Side-chain replacements in a nanobody against a halobacterial output domain

The target was the halobacterial output domain-containing protein from Haloarchaeobius: MHEDEHTESKATVQRQFDFEGIDPSMAVVQTLAEATEQPPLQVETLFDYIDPDALDTLLRSSGHGDFEPVTSVVFSIEERTVTVGCDGFVVVAGP

The starting nanobody, numbered sequentially along its chain, was: QVQLVESGGGLVQPRGSLRLSCAASGFGTVIYGVSWYRQAPGKEREMVSTIKLYSRRINYSDSVKGRFTISRDNAKNTVYLHMNSLKPEDTAVYYCNAETFYDSPWGQGTQVTVSS

Here is the predicted structure of the unmutated complex.
């Protein structure tokens, strides 16, 4: 058995968070760091693509007393797709 | 997990300068903040400086404000403490501490000695 075709990355990472305990933006940064296996001080690319305060505000407003159509936010970072649900589910998939 | 290694300590004369380094490693874990603490023999560990990496807030204790500067070099995964106008009362073991979502690990410390 000599199957040495190697899958080189964990392209998809899924994590469940409690947004009462962590900001959605920080949950995205943590999930992205796991998906890319980057060194701990090099995960700053989120700020180049989306305003973290805007993301946090949007996701925290959709579950409390409002009829909002937004249940998730989807955006791209380079060749990866990030999905963040208001229920705390975060997916980093790519490419 | 995140591991931290301090370096750059040593013996320095009063009014001298020193740069401490806190090198971080541990892929897949984000550091949200780094703090420098110091502990002189027989004393409690005290905060020196803190940097919050995503909000970019920096704080200094009153005893070092204006003399010490905290900075970072993300390409090297390192946070620095630039220490100027050193005094004998700055003599201590200096530790860095990282804030992560899961834990707050410490380095092993680096000795700074200020004497004439």
């Amino acid at each position: 058995m000599h199957e040495d075709e190697h899958t080189e990355s964990k392209a998809t990472v899924q994590r469940q968070f409690d947004f009462e305990g962590i900001d959605p933006s920080m949950a995205v940064v943590q999930t992205l760091a796991e998906a890319t296996e980057q060194p701990p001080l090099q995960v700053e690319t989120l700020f180049d693509y989306i305003d973290p305060d805007a993301l946090d505000t949007l996701l925290r407003s959709s579950g409390h007393g409002d009829f909002e159509p937004v249940t998730s936010v989807v955006f791209s970072i380079e060749e990866r797709t990030v999905t963040v649900g208001c229920d705390g589910f975060v997916v980093v998939a790519g490419p | 997990q995140v591991q931290l290694v301090e370096s750059g300590g040593g013996l320095v004369q009063p009014r001298g300068s020193l740069r401490l380094s806190c090198a971080a490693s541990g892929f897949g874990t984000v550091i949200y903040g780094v703090s420098w603490y110091r502990q002189a023999p027989g004393k409690e560990r005290e905060m020196v400086s803190t940097i919050k990496l995503y909000s970019r807030r920096i704080n200094y204790s009153d005893s070092v404000k204006g003399r010490f500067t905290i900075s970072r070099d993300n390409a090297k995964n390192t946070v620095y403490l630039h220490m100027n106008s050193l005094k004998p009362e700055d003599t201590a073991v200096y530790y860095c501490n990282a804030e992560t979502f899961y834990d707050s690990p410490w380095g092993q410390g680096t000795q700074v000695t200020v004497s004439s």

All structures and binding effects described here were predicted, not measured.

The first step made T29L and V30N in CDR1, which amounted to a predicted loss for binding. Neither the start nor the variant could be placed reliably on the target, so contacts offered no explanation. The start remained the running best.

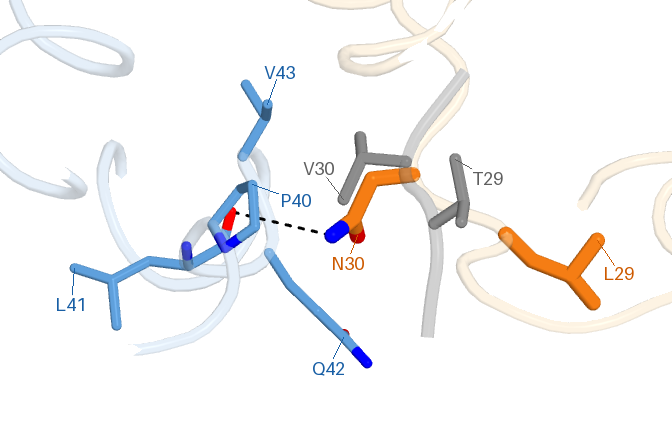
T29L and V30N near target Pro40, Leu41 and Val43, with the old binder overlaid on the new pose; old side chains are gray, new ones orange and target residues blue. Only one of the repeated predictions is pictured each time, with dashes for its possible hydrogen bonds; some don't hold up in repeat predictions, and the text doesn't count them.

The next step combined T29I with F101I in CDR3, and the computed effect was favorable. A defined pose emerged, with Ile101 against the target's Phe17, Ile22 and Gln30, and Ile29 grazing its Gln30 and Pro40. Branched hydrocarbon plausibly suited these largely nonpolar surroundings, although neither replacement was tested alone. Both were carried forward.

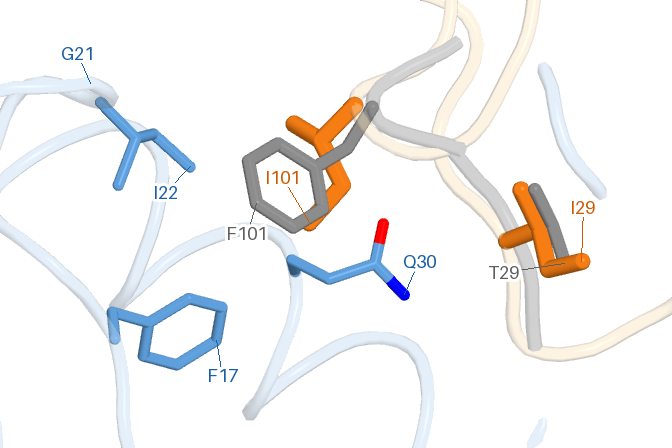
T29I and F101I with target Phe17, Ile22 and Gln30.

With I29V and the CDR2 replacement Y54L, the predicted interaction was essentially unaffected. Val29 brushed the same residues as isoleucine had, while Leu54 kept the tyrosine's contacts with target Met26 and Phe47 and added target Val29. The running best was unchanged.

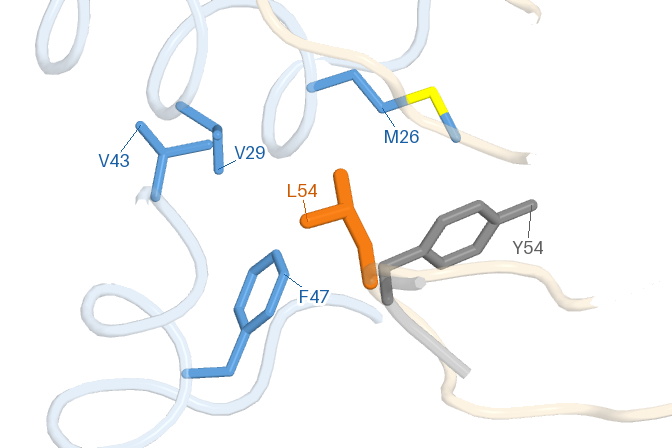
Y54L with target Met26, Val29 and Phe47.

Incorporating L53F and I101T reduced the expected affinity, and the pair was dropped. Leu53 in CDR2 had lightly touched target Leu41 and Glu44, but the variant had no reliable pose. Either the bulkier ring or a polar threonine beside target Phe17 and Ile22 could have been responsible.

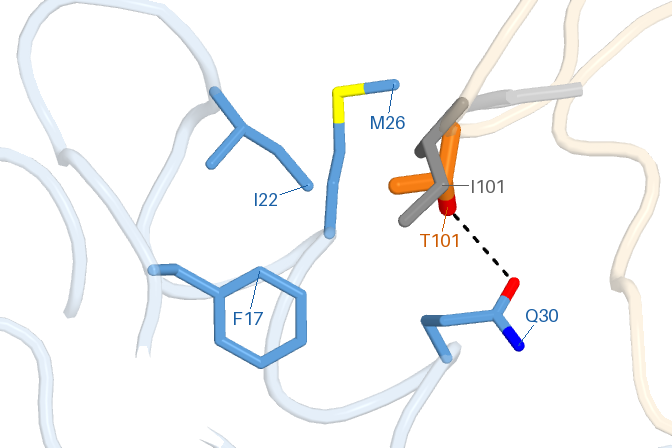
I101T with target Phe17, Ile22 and Gln30.

When F27L, V34F and L53V were modeled together, the complex was strongly destabilized and its pose became uncertain. In CDR1, Phe27 had rested on target Glu37 and Pro39, whereas Val34 had no consistent target contact, so a ring there may have disturbed the nanobody itself. The causes could not be separated, and none of the replacements was kept.

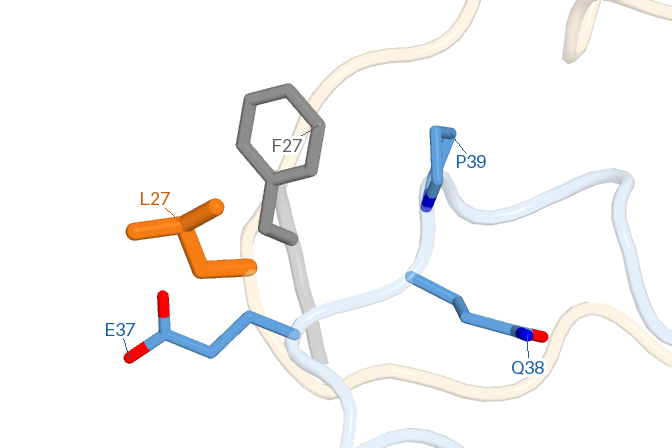
F27L, overlaid on the earlier pose, with target Glu37, Gln38 and Pro39.

What Y54L alone did to predicted binding was essentially nothing. Leucine added target Ser25, Val29 and Val43 to the tyrosine's partners, Met26 and Phe47. This hydrophobic patch apparently accepted either side chain, and a wider set of contacts brought no advantage. Tyr54 stayed.

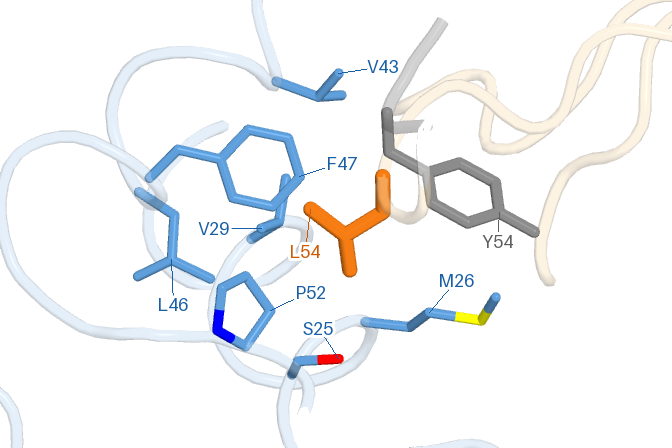
Y54L with target Ser25, Met26, Val29, Val43 and Phe47.

The combination of I29V, Y32F and Y102D proved neutral in the prediction and was not adopted. In CDR1, Phe32 still lay against target Met26 but lacked the hydroxyl that had bonded to its backbone. In CDR3, Asp102 lost the tyrosine's hydrogen bond to target Glu34, while framework Asn74 gained one to target Glu44. The lost bonds were either dispensable or offset.

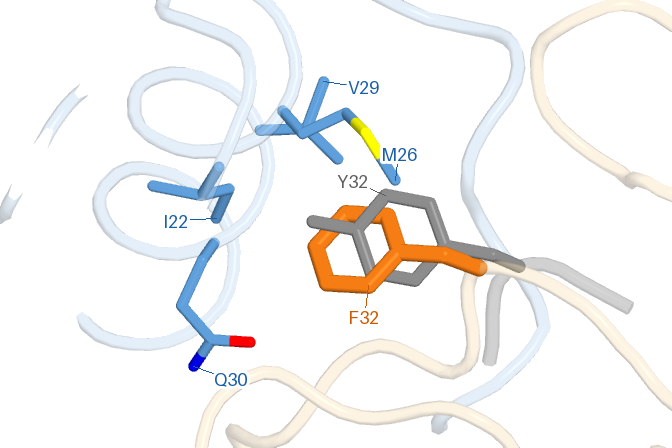
Y32F with target Ile22, Met26 and Val29.

For F27N, I29V and Y32W, the computed effect was favorable, and all were carried forward. Asn27 kept the phenylalanine's contacts, reached target Gln38 and hydrogen-bonded to the backbone of target Glu37. Trp32 gave up the bond to target Met26 but spread its larger ring over that residue and target Val29. The binder's Val29 remained peripheral and had featured in neutral steps, so the gain probably came from position 27, position 32 or both.

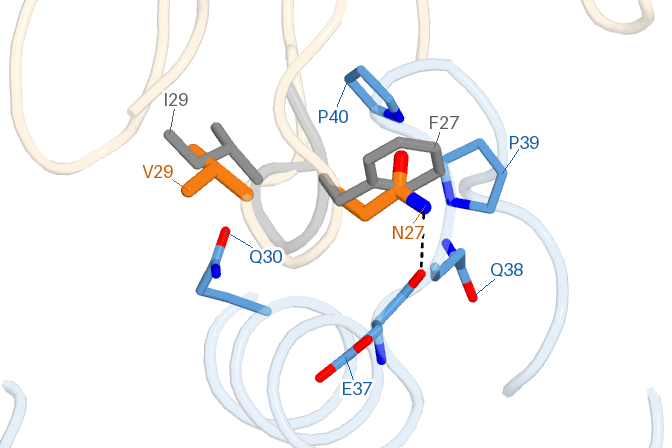
F27N and I29V with target Gln30, Glu37, Gln38, Pro39 and Pro40.

Under the V30L variant, the modeled interaction was strongly favored. Valine had contacted target Val29, Gln30 and Val43. Leucine kept the backbone hydrogen bond to Gln30 and lay among Val29, Ala33, Gln38, Val43 and Leu46, suggesting that its extra reach filled a mostly hydrophobic pocket. Trp32 also gained target Val43 and Phe47, and Tyr54 met target Glu44, although framework Asn74 and Asn77 lost hydrogen bonds to the backbone of target Leu41. This design became the running best.

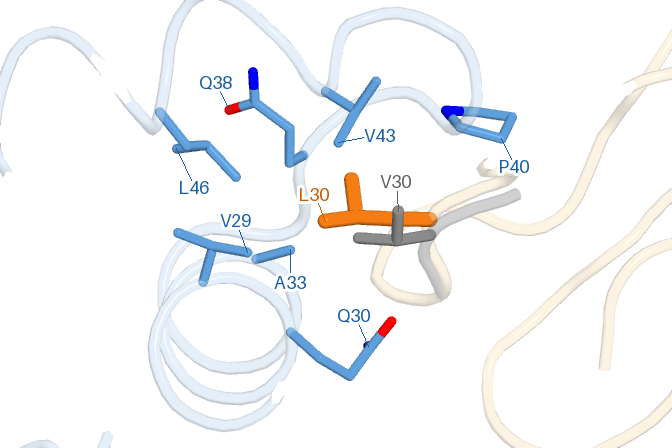
V30L with target Val29, Ala33, Gln38, Val43 and Leu46.

Incorporating W32D sharply reduced the predicted affinity. Tryptophan had covered target Met26, Val29, Val43 and Phe47, whereas aspartate only skimmed Met26. A short, charged side chain presumably left this nonpolar surface uncovered, and a new hydrogen bond between Asn74 and target Gln42 did not compensate. Trp32 was retained.

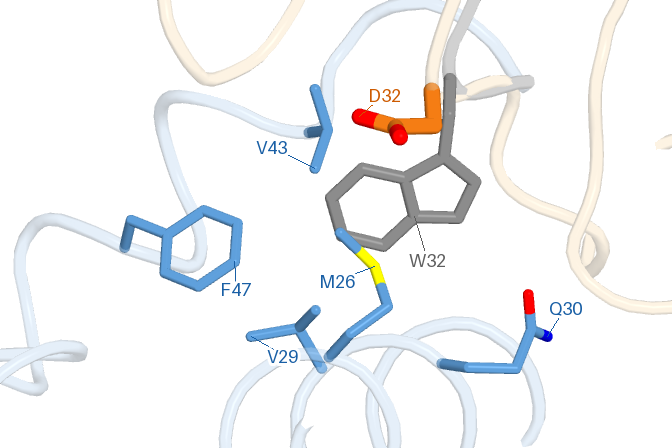
W32D with target Met26, Val29, Val43 and Phe47.

When L53Q was modeled, the complex was greatly destabilized. Leu53 had leaned on target Leu41, and with glutamine no dependable pose remained. This single replacement suggested that leucine mattered despite its modest contact, perhaps by shielding Leu41 or supporting the neighboring loops. It was left in place.

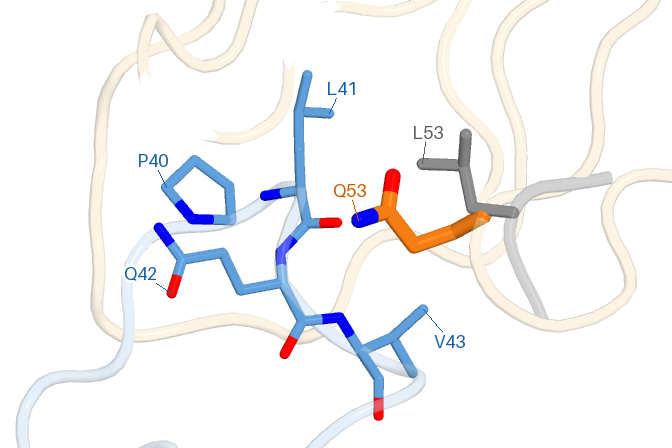
L53Q, overlaid on the earlier pose, with target Pro40, Leu41 and Gln42.

Relative to the running best, I31V in CDR1 did little to predicted binding. Like isoleucine, valine contacted target Pro40 and Leu41 and made a backbone-to-backbone hydrogen bond with Pro40. The binder's Ala24 also reached both residues. The smaller branched side chain seemed sufficient, but Ile31 was kept.

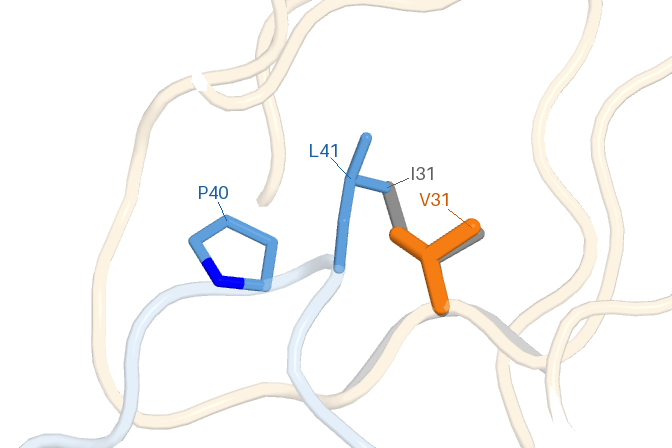
I31V with target Pro40 and Leu41.

Together, V29F, L30Y and L53K were a large predicted loss and were discarded. The variant could not be positioned with confidence. Tyrosine may have been too large for the pocket Leu30 had filled, and lysine placed a charge where Leu53 had met target Leu41, but no individual effect could be isolated.

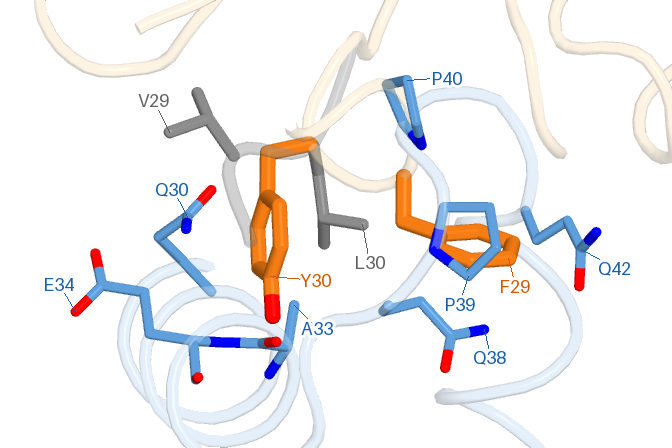
V29F and L30Y, overlaid on the earlier pose, with target Gln30, Ala33, Gln38 and Pro40.

For I31S, L53I and Y102W, the computed effect was strongly unfavorable, and the pose was unresolved. Serine removed the hydrocarbon facing target Pro40 and Leu41, isoleucine altered the branching at position 53, and tryptophan lacked the hydroxyl with which Tyr102, beside target Gln30, had bonded to Glu34. Any of these might have contributed, and none was kept.

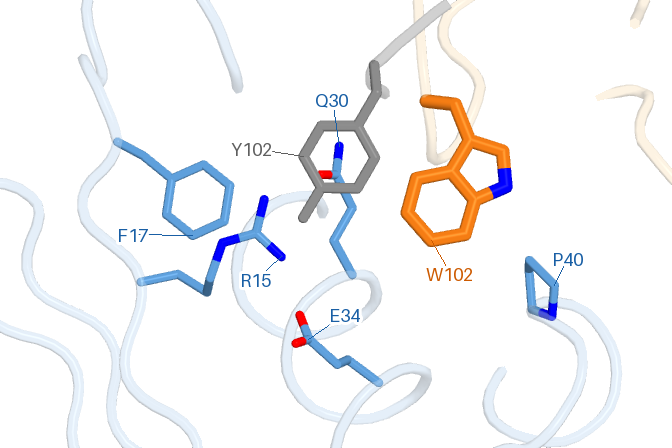
Y102W with target Phe17, Gln30 and Glu34.

With L30G, L53I and R56I, the predicted interaction was heavily disfavored, leaving the running best unchanged. No credible pose was obtained. Glycine had no side chain to fill the Leu30 pocket, and isoleucine could not reproduce the salt bridge from Arg56 in CDR2 to target Glu44. Both were plausible causes, as was the change at position 53.

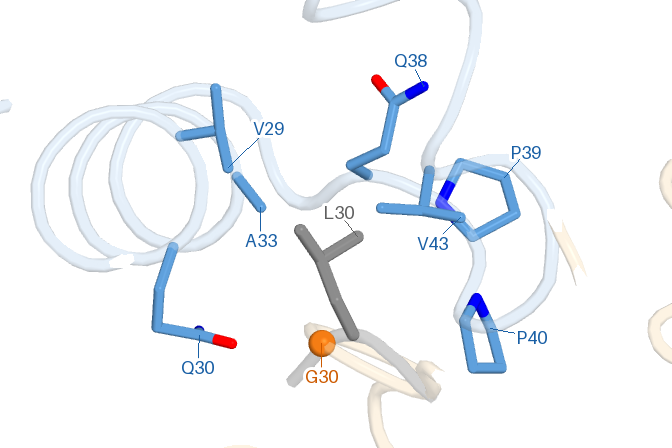
L30G, overlaid on the earlier pose, with target Val29, Ala33 and Val43.

Incorporating I31M and Y102N greatly lowered the expected affinity and left the pose uncertain. Flexible methionine may have fitted target Pro40 and Leu41 less well than a branched residue, while asparagine was probably too short to reach target Glu34. Since Y102D had been tolerated in an earlier combination, suspicion fell somewhat more on position 31. Neither replacement was retained.

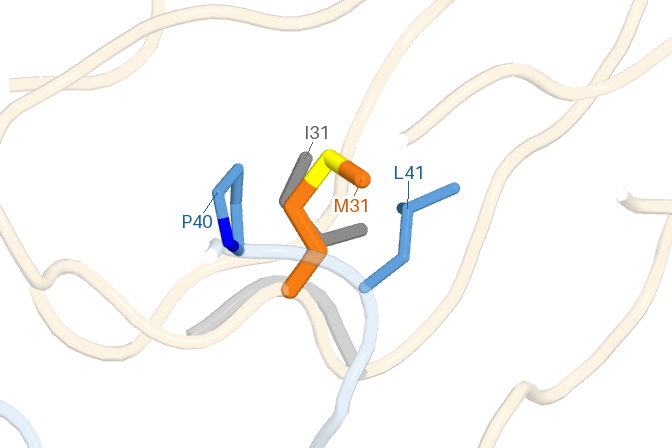
I31M, overlaid on the earlier pose, with target Pro40 and Leu41.

When N27F, L30V and I101F were modeled, restoring the starting residues, the complex was markedly destabilized. Phe27 lost the hydrogen bond to target Glu37, the binder's Val30 fell short of target Ala33, Gln38 and Leu46, and Phe101 kept target Phe17 and Ile22 but not Gln30. Trp32 also slipped off target Val29, Val43 and Phe47. This largely reversed the contacts gained with V30L, and the variant was set aside.

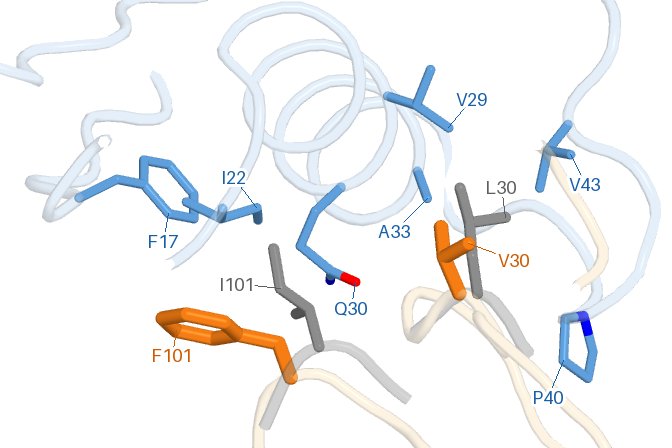
L30V and I101F with target Phe17, Ile22, Val29, Ala33 and Val43.

What N27L did to predicted binding was reduce it substantially. Leucine could not make the asparagine's hydrogen bond to the backbone of target Glu37, and only grazed target residues 37 to 39. Leu30, Ile101 and Tyr102 lost contact with target Gln38, Ile22 and Gln30, respectively, suggesting that Asn27 helped to seat the wider interface. It was retained.

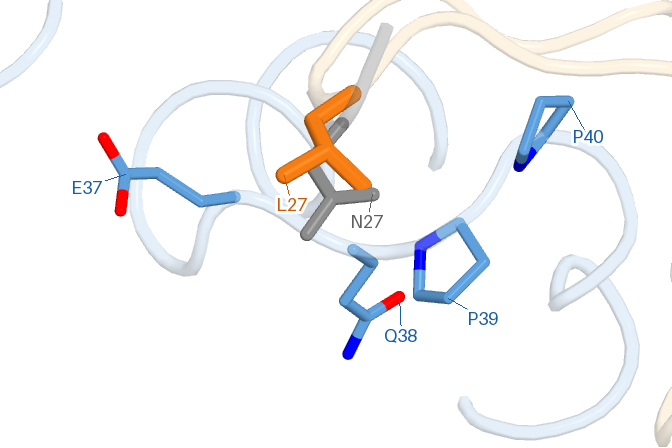
N27L with target Glu37, Gln38 and Pro39.

The best design overall carried F27N, T29V, V30L, Y32W and F101I. It was predicted to bind far better than the start, with moderate confidence in its interface: QVQLVESGGGLVQPRGSLRLSCAASGNGVLIWGVSWYRQAPGKEREMVSTIKLYSRRINYSDSVKGRFTISRDNAKNTVYLHMNSLKPEDTAVYYCNAETIYDSPWGQGTQVTVSS

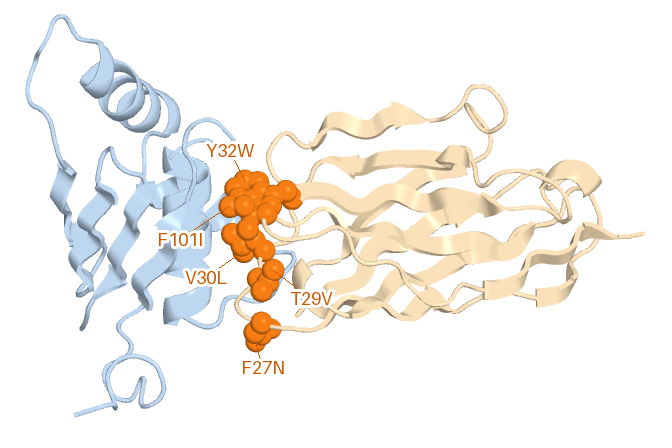
The final complex, with the target pale blue, the binder pale orange and side chains that differ from the start shown as orange spheres.

The predictions favored an interface centered on CDR1. Leucine at position 30 filled the pocket around target Val29, Ala33, Val43 and Leu46, and a large aromatic at 32 covered target Met26 through to Phe47. Asparagine at 27 bonded to the target's Glu37 backbone, while isoleucine or valine at 31 and leucine at 53 met its Leu41. Around this core, Ile101 lay against target Phe17 and Ile22, Tyr102 bonded to target Glu34, and Arg56 and framework Arg72 formed salt bridges with target Glu44, although these contributions were never isolated. Position 54 accepted tyrosine or leucine, and 29 isoleucine or valine.

The models argued most clearly against a shorter side chain at 30, aspartate at 32, leucine at 27 and glutamine at 53. Every variant altering Leu53 fared worse, though usually alongside other replacements. Overall, the predictions favored closely fitted nonpolar side chains on the target's hydrophobic surface, with hydrogen-bonding or positively charged ones at its acidic margins.